The target was a DUF1617 domain-containing protein from Gemella, possibly a single domain of it. Its binding site was mostly helical, with adjoining loops, and mixed hydrophobic with charged side chains.

Target sequence: MELKIQNKDLEILLQTVSNLPIKKMKANRGRAKFLKKLQEKLETYIEDRTELAKVYVEYDKDQPKVDSDGNLIYKDNANVDEFIKELNELNTESVIIQGGEYSERYTDFFNDLLELEVELSAYETILIDDILEQFEKGDKE

Starting design, a 65-residue minibinder: QDELYFYYMFNLILLRAIMKYVERRIEDSDGSDEYEEMFVEAEMEFEQLERMYRAFKAEEEEEEQ

This is the structural model for those sequences.
């Protein structure tokens, strides 16, 4: 099993999975492993995103400066077009989560998820469906 | 707590910056398909994160009361 997840979706997926009403402990052990991996990838993405922003955006210590309208205050001569291009490239870059030694735990979690009755937003539904399709393809092989 | 609030707000600020930039490019370029897709994706993500942020803030207010 190998799951590809775009950086921009990591936080939403983490929160969505965390809030799933899963009661079986066997499935929750798989959820815990998945959440840990998502958190590791999210932390790296946040670090990379902050490093990128610091190249273009004015900061006050650890906080980016914003104006009274909530818009970013860029450094003098900052190339905003390039910033947005780089930010979008980072956001759409995929991380890979592999089952490896935890394959059975992930399987327990995703099998319960397939049967779960839960209300999801449209965005959450599309994201979860993509993850489940990737799981089902890998599981069959 | 204030650090977590700022983290969510910064994410939304970045998404808004993407949307403003892309919207301007769409107006200038007669609607590049790539930019239109970027705008739709950023808008959907913004709305989902904003929904999650509002839920988080509402829980904090209940705990503080």
């Amino acid at each position: 099993m190998e799951l590809k997840i775009q950086n921009k979706d990591l936080e939403i997926l983490l929160q969505t999975v965390s809030n799933l009403p899963i009661k079986k402990m066997k499935a929750n052990r798989g959820r815990a492993k998945f959440l840990k991996k998502l958190q590791e990838k999210l932390e790296t993405y946040i670090e990379d995103r902050t490093e990128l922003a610091k190249v273009y955006v004015e900061y006050d210590k650890d906080q980016p400066k914003v104006d009274s309208d909530g818009n970013l205050i860029y450094k003098d001569n900052a190339n905003v077009d390039e910033f947005i291009k780089e930010l979008n490239e980072l956001n759409t870059e995929s991380v890979i989560i592999q089952g490896g030694e935890y394959s059975e735990r992930y399987t327990d979690f995703f099998n319960d998820l397939l049967e779960l009755e839960v209300e999801l937003s449209a965005y959450e539904t599309i994201l979860i469906d993509d993850i489940l399709e990737q799981f089902e393809k890998g599981d069959k092989e | 707590q204030d650090e977590l609030y700022f983290y969510y707000m910064f994410n939304l600020i970045l998404l808004r910056a993407i949307m403003k930039y892309v919207e301007r490019r769409i107006e200038d370029s007669d609607g590049s398909d790539e930019y239109e897709e970027m705008f739709v994706e950023a808008e959907m993500e913004f709305e989902q994160l904003e929904r999650m942020y509002r839920a988080f803030k509402a829980e904090e207010e209940e705990e503080e009361q």

The binder used two helices. On the first, F6, F10 and I13 lay along the target loop spanning Q63 to L72, Y7 and N11 met target E11 and R49, and L14, I18 and Y21 faced the target helix bearing D81 to L87. On the second, M38 touched target N88, while M44, E45, Q48, L49 and M52 covered the area around target K8, I12 and Y123. All structures and outcomes came from a structure prediction model, not from experiments.

Each step edited the running best, initially the starting design. The first, E45A, was computed to be neutral and was not kept. Alanine gave up a salt bridge to target K8 but still touched target Y123. It also removed a negative charge near target D9, so the lost attraction and the relieved repulsion may have cancelled.

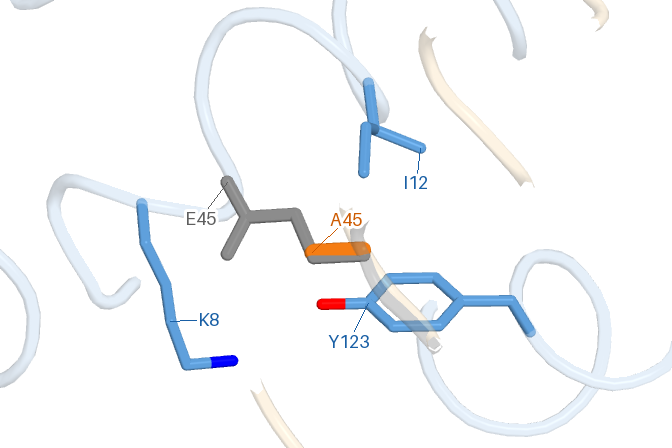
E45A, with the old side chain in gray, the new one in orange, and target K8, I12 and Y123 in blue. Only one of the repeated predictions is pictured each time, with dashes for its possible hydrogen bonds; the text goes by what most predictions agree on, which may be fewer bonds.

Step 2 combined L14V and M44V, for a predicted loss. Binder L14 had rested against target R49, F83 and L87, and binder M44 against target Y123. Valine is shorter than either and less suited to a helix, which may have mattered. However, the variant could not be placed reliably, and the two effects could not be separated.

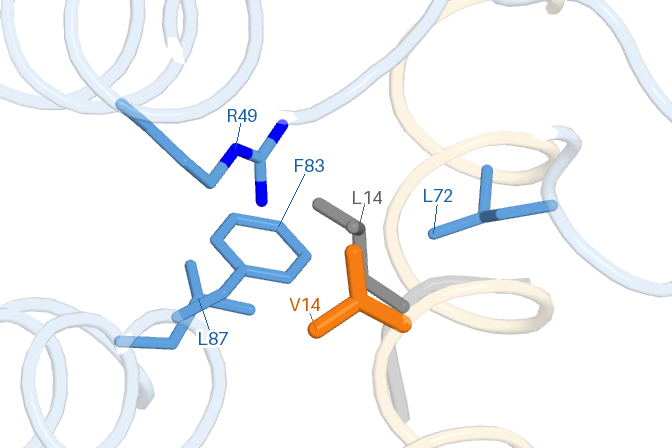
L14V with target R49, L72, F83 and L87.

In step 3, Y7R and F10Q together gave a large predicted gain. Binder Y7 had hydrogen-bonded to target E11 and lain against I46 and R49. Arginine formed a salt bridge with E11 while packing against target L42 and I46. At binder position 10, glutamine lost the phenylalanine's contact with target A53, kept P64 and hydrogen-bonded to the backbone of D62. Pairing an acid with a base and giving a loop backbone a polar partner could both have helped, but neither edit was tried alone. Both were carried forward.

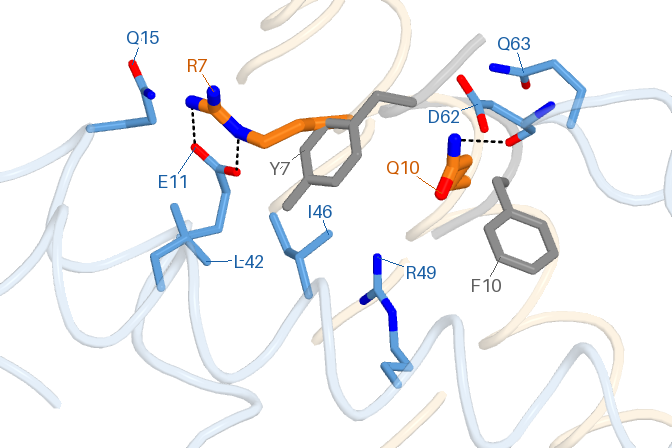
Y7R and F10Q with target E11, L42, I46, R49, D62 and Q63.

Step 4, I18N, was computed to be strongly unfavorable. The isoleucine had packed against target L87, whereas asparagine hydrogen-bonded to target N88. That bond and a new salt bridge from binder E41 to target K8 apparently could not make up for the hydrophobic contact.

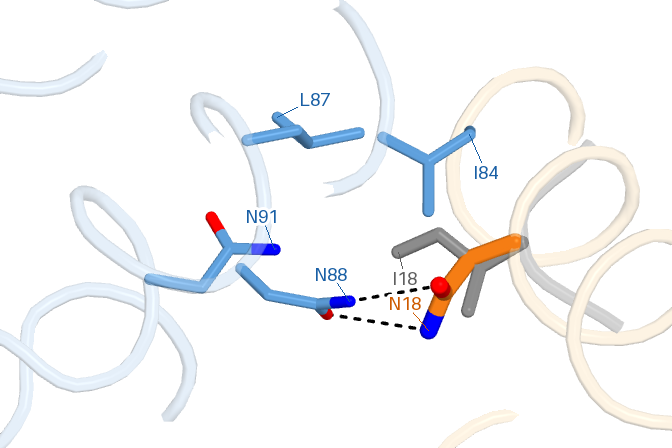
I18N with target I84, L87, N88 and N91.

E41W, in step 5, brought a predicted loss. The glutamate had no stable partner, while tryptophan reached target K8, R49, L87 and N91. The binder shifted, however, and its R7 lost the salt bridge to target E11 along with the packing on L42 and I46. Accommodating the ring probably cost more than its contacts returned.

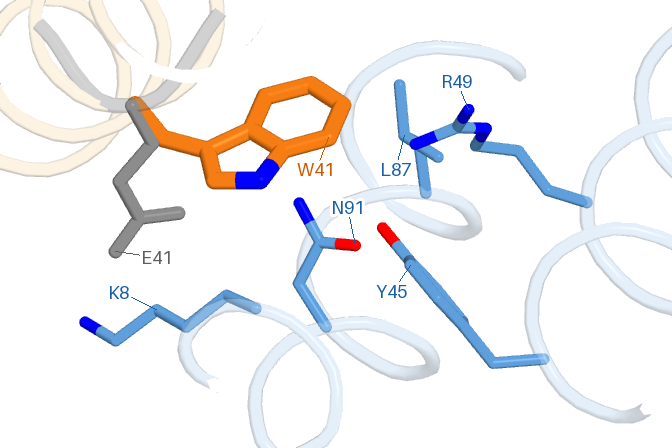
E41W with target K8, Y45, R49, L87 and N91, the old binder superimposed on the new pose.

Step 6 introduced N11Q, which was computed to be unfavorable. Glutamine kept the hydrogen bond to target R49 and added one to target Y45, but binder R7 and K20 lost touch with target L42 and N71, respectively. The longer amide may have disturbed the surrounding fit.

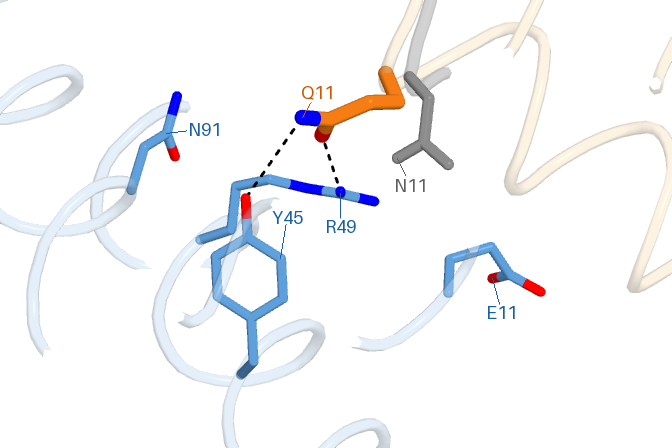
N11Q with target E11, Y45, R49 and N91.

With M52T, step 7 produced a large predicted loss. Methionine had spanned target I12, Q15 and E124, and threonine reached only Q15. A short, branched, polar side chain seemed unable to cover this surface, particularly the nonpolar I12.

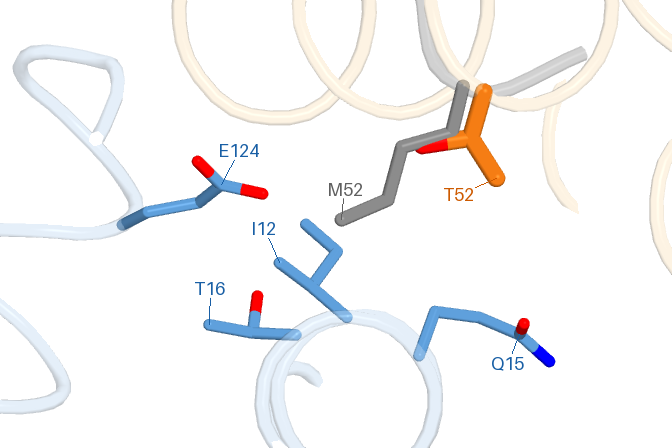
M52T with target I12, Q15, T16 and E124.

L4S, the edit in step 8, was computed to be markedly unfavorable. The leucine had only grazed target E11 and Q15, and serine made no lasting contact, so the contacts did not explain an effect this large. Serine's lower helix propensity was one possible cause.

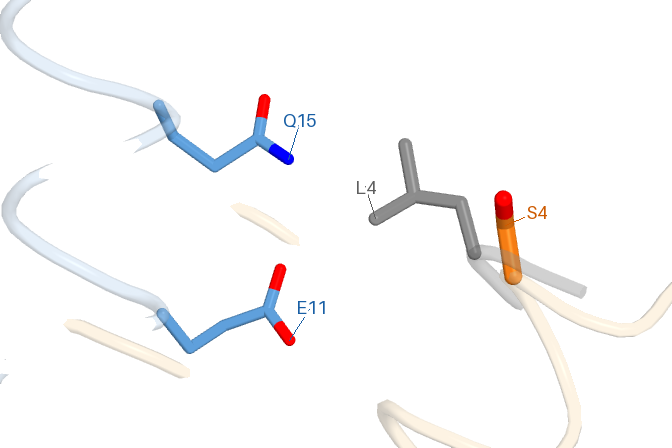
L4S with target E11 and Q15.

Step 9 made the edit Q48F, and the predicted loss was large. Like glutamine, phenylalanine lay against target I12, Y123 and E124, but it could not hydrogen-bond to target S121. Binder L49 and M52 also lost contact with target I12, and M52 with target E124, suggesting that the ring crowded out its neighbors.

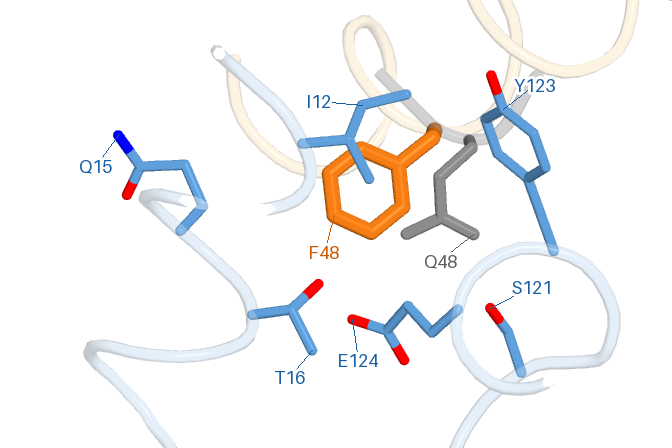
Q48F with target I12, Q15, T16, S121, Y123 and E124.

At the same position, Q48P was computed to be unfavorable in step 10. Proline retained only the contact with target I12, and it also tends to distort helices. Both replacements of binder Q48 removed the bond to target S121, a plausible shared cost. Proline's smaller penalty may have reflected its leaving the neighbors' packing on I12 in place.

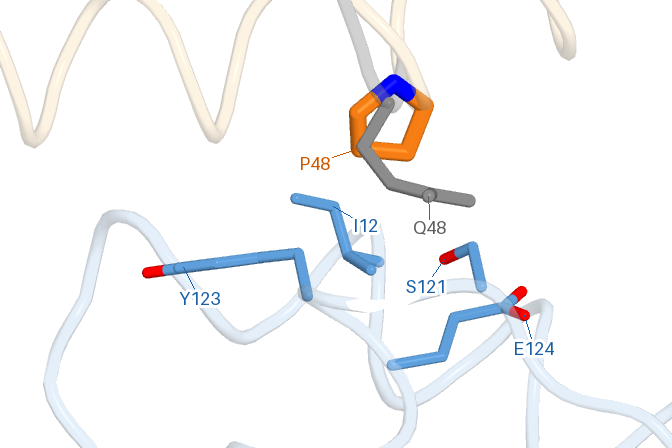
Q48P with target I12, S121, Y123 and E124.

Step 11 paired A17W with E45D and gave a large predicted loss. Binder A17 had sat against target L72, and binder E45 against target K8 and Y123. No dependable arrangement emerged for the variant. Tryptophan may have been too bulky beside the loop, or aspartate too short and too poor a helix former, but neither edit could be singled out.

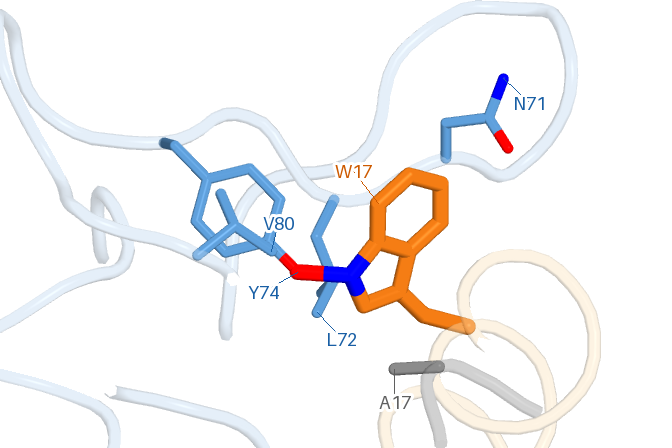
A17W with target N71, L72, Y74 and V80.

A17S and K20E, made together in step 12, were computed to be unfavorable. Serine preserved the alanine's contact with target L72, while glutamate only brushed target N71, where lysine had packed. The cost could have come from a hydroxyl beside a leucine, or from a new acid near a loop already carrying target D69.

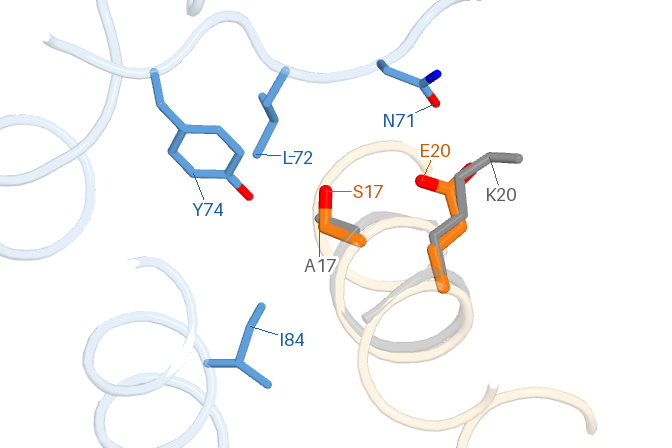
A17S and K20E with target N71, L72, Y74 and I84.

In step 13, L49K led to a predicted loss. Lysine maintained the leucine's contact with target I12 and added a hydrogen bond to the backbone of target K8. It also placed a positive charge near the target's own R49, and that repulsion, at a previously hydrophobic position, probably outweighed the new bond.

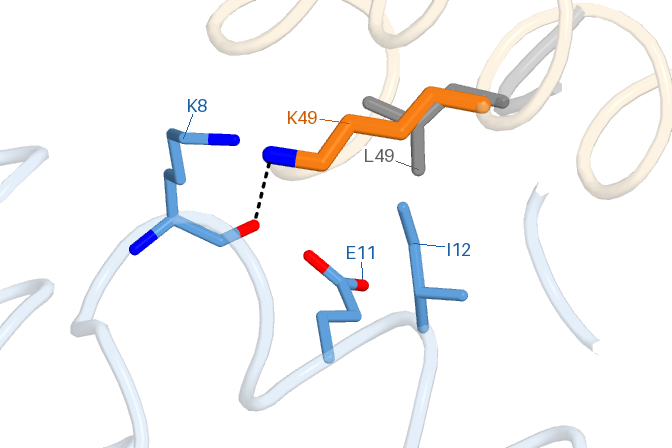
L49K with target K8, E11 and I12.

Step 14, Y21W, was computed to be favorable. Tryptophan, like tyrosine, hydrogen-bonded to target D81 and packed against D81 and I84. Elsewhere, binder R25 gained a salt bridge to target D81, and binder Q10 a hydrogen bond to target Q63. The broader ring may have seated the helix better while still supplying a hydrogen-bond donor. The edit joined Y7R and F10Q in the running best.

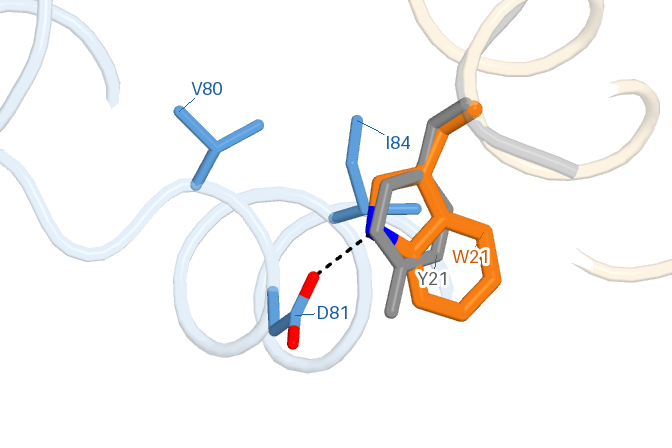
Y21W with target V80, D81 and I84.

E41Q left the prediction essentially unchanged in step 15 and was not retained. Where glutamate had lacked a consistent contact, glutamine merely skimmed target K8 and Y123. The charge at this position therefore appeared to matter little when size was preserved.

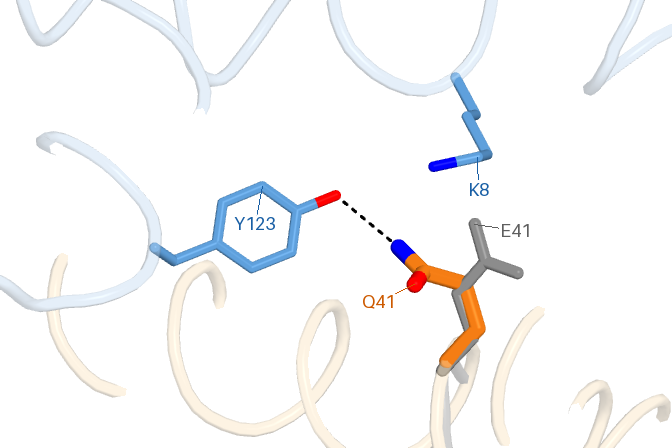
E41Q with target K8 and Y123.

For M38N, in step 16, the computed effect was strongly unfavorable. Methionine had leaned on target N88, but the variant's placement was too uncertain to assign new contacts. A shorter, polar residue might have lost that packing or destabilized the binder's second helix.

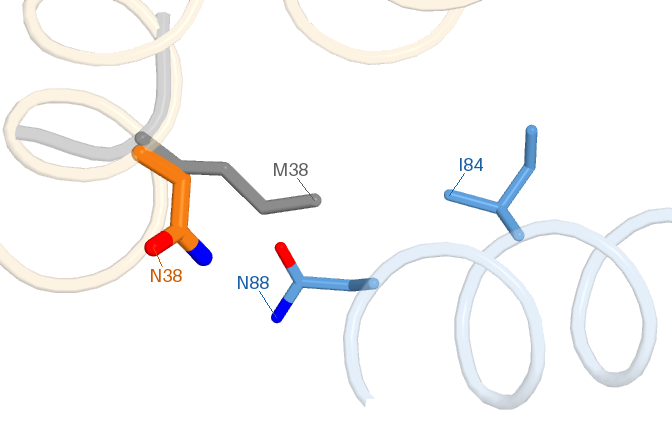
M38N with target I84 and N88, the variant superimposed on the earlier design's pose.

Step 17, K20L, yielded neither a predicted gain nor a loss, and lysine was kept. Leucine made only a glancing contact with target N71, against which lysine had rested. Neither that packing nor the positive charge seemed essential, although this left open whether a negative charge had been costly in step 12.

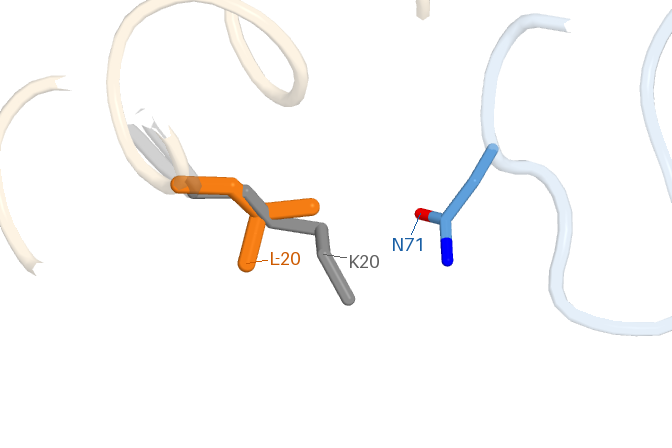
K20L with target N71.

In step 18, F6M was computed to make no appreciable difference, so the running best stood. Methionine lay against target Q63 as phenylalanine had, suggesting that this loop contact did not require an aromatic ring.

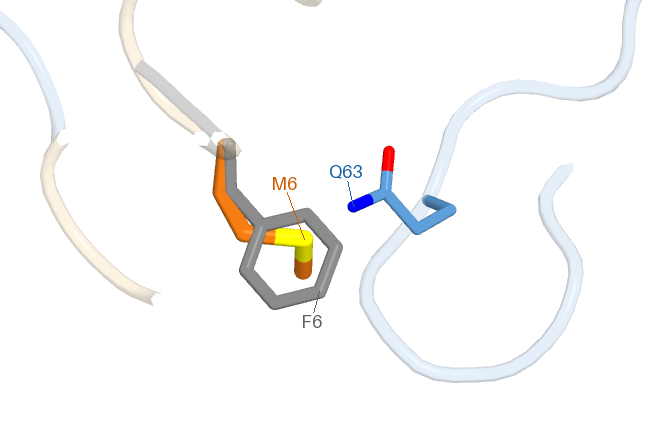
F6M with target Q63.

The best design overall carried Y7R, F10Q and Y21W. It showed a large predicted gain over the start, and its interface was modelled with confidence.

Final sequence: QDELYFRYMQNLILLRAIMKWVERRIEDSDGSDEYEEMFVEAEMEFEQLERMYRAFKAEEEEEEQ

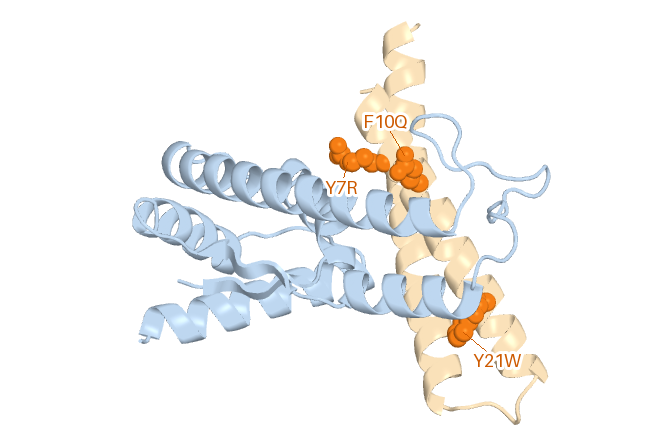
The final complex, with the target in pale blue, the binder in pale orange and the side chains changed from the start as orange spheres.

Taken together, the predictions favored a first helix with polar partners on either side of a hydrophobic middle. At one end, binder R7 paired with target E11 and binder Q10 bonded to the loop at target Q63, a benefit established only for the pair. At the other, tryptophan was preferred to tyrosine at position 21, covering target I84 and bonding to target D81 alongside binder R25. Between them, the predictions favored the shorter amide at position 11 against target R49 and a hydrophobic residue at 18 against target L87. Support for leucine at 14 and alanine at 17 came only from paired edits.

On the second helix, the predictions favored glutamine at 48, bonded to target S121, with nonpolar L49 and M52 covering target I12 and methionine at 38 beside target N88. They disfavored short polar residues at binder positions 4, 18, 38 and 52, a bulky ring at 41 or 48, proline at 48 and a positive charge at 49. Positions 6, 20, 41 and 45 tolerated methionine, leucine, glutamine and alanine, respectively. An added hydrogen bond brought no predicted gain when it replaced the hydrophobic packing at 18, lengthened the side chain at 11 or set like charges together at 49.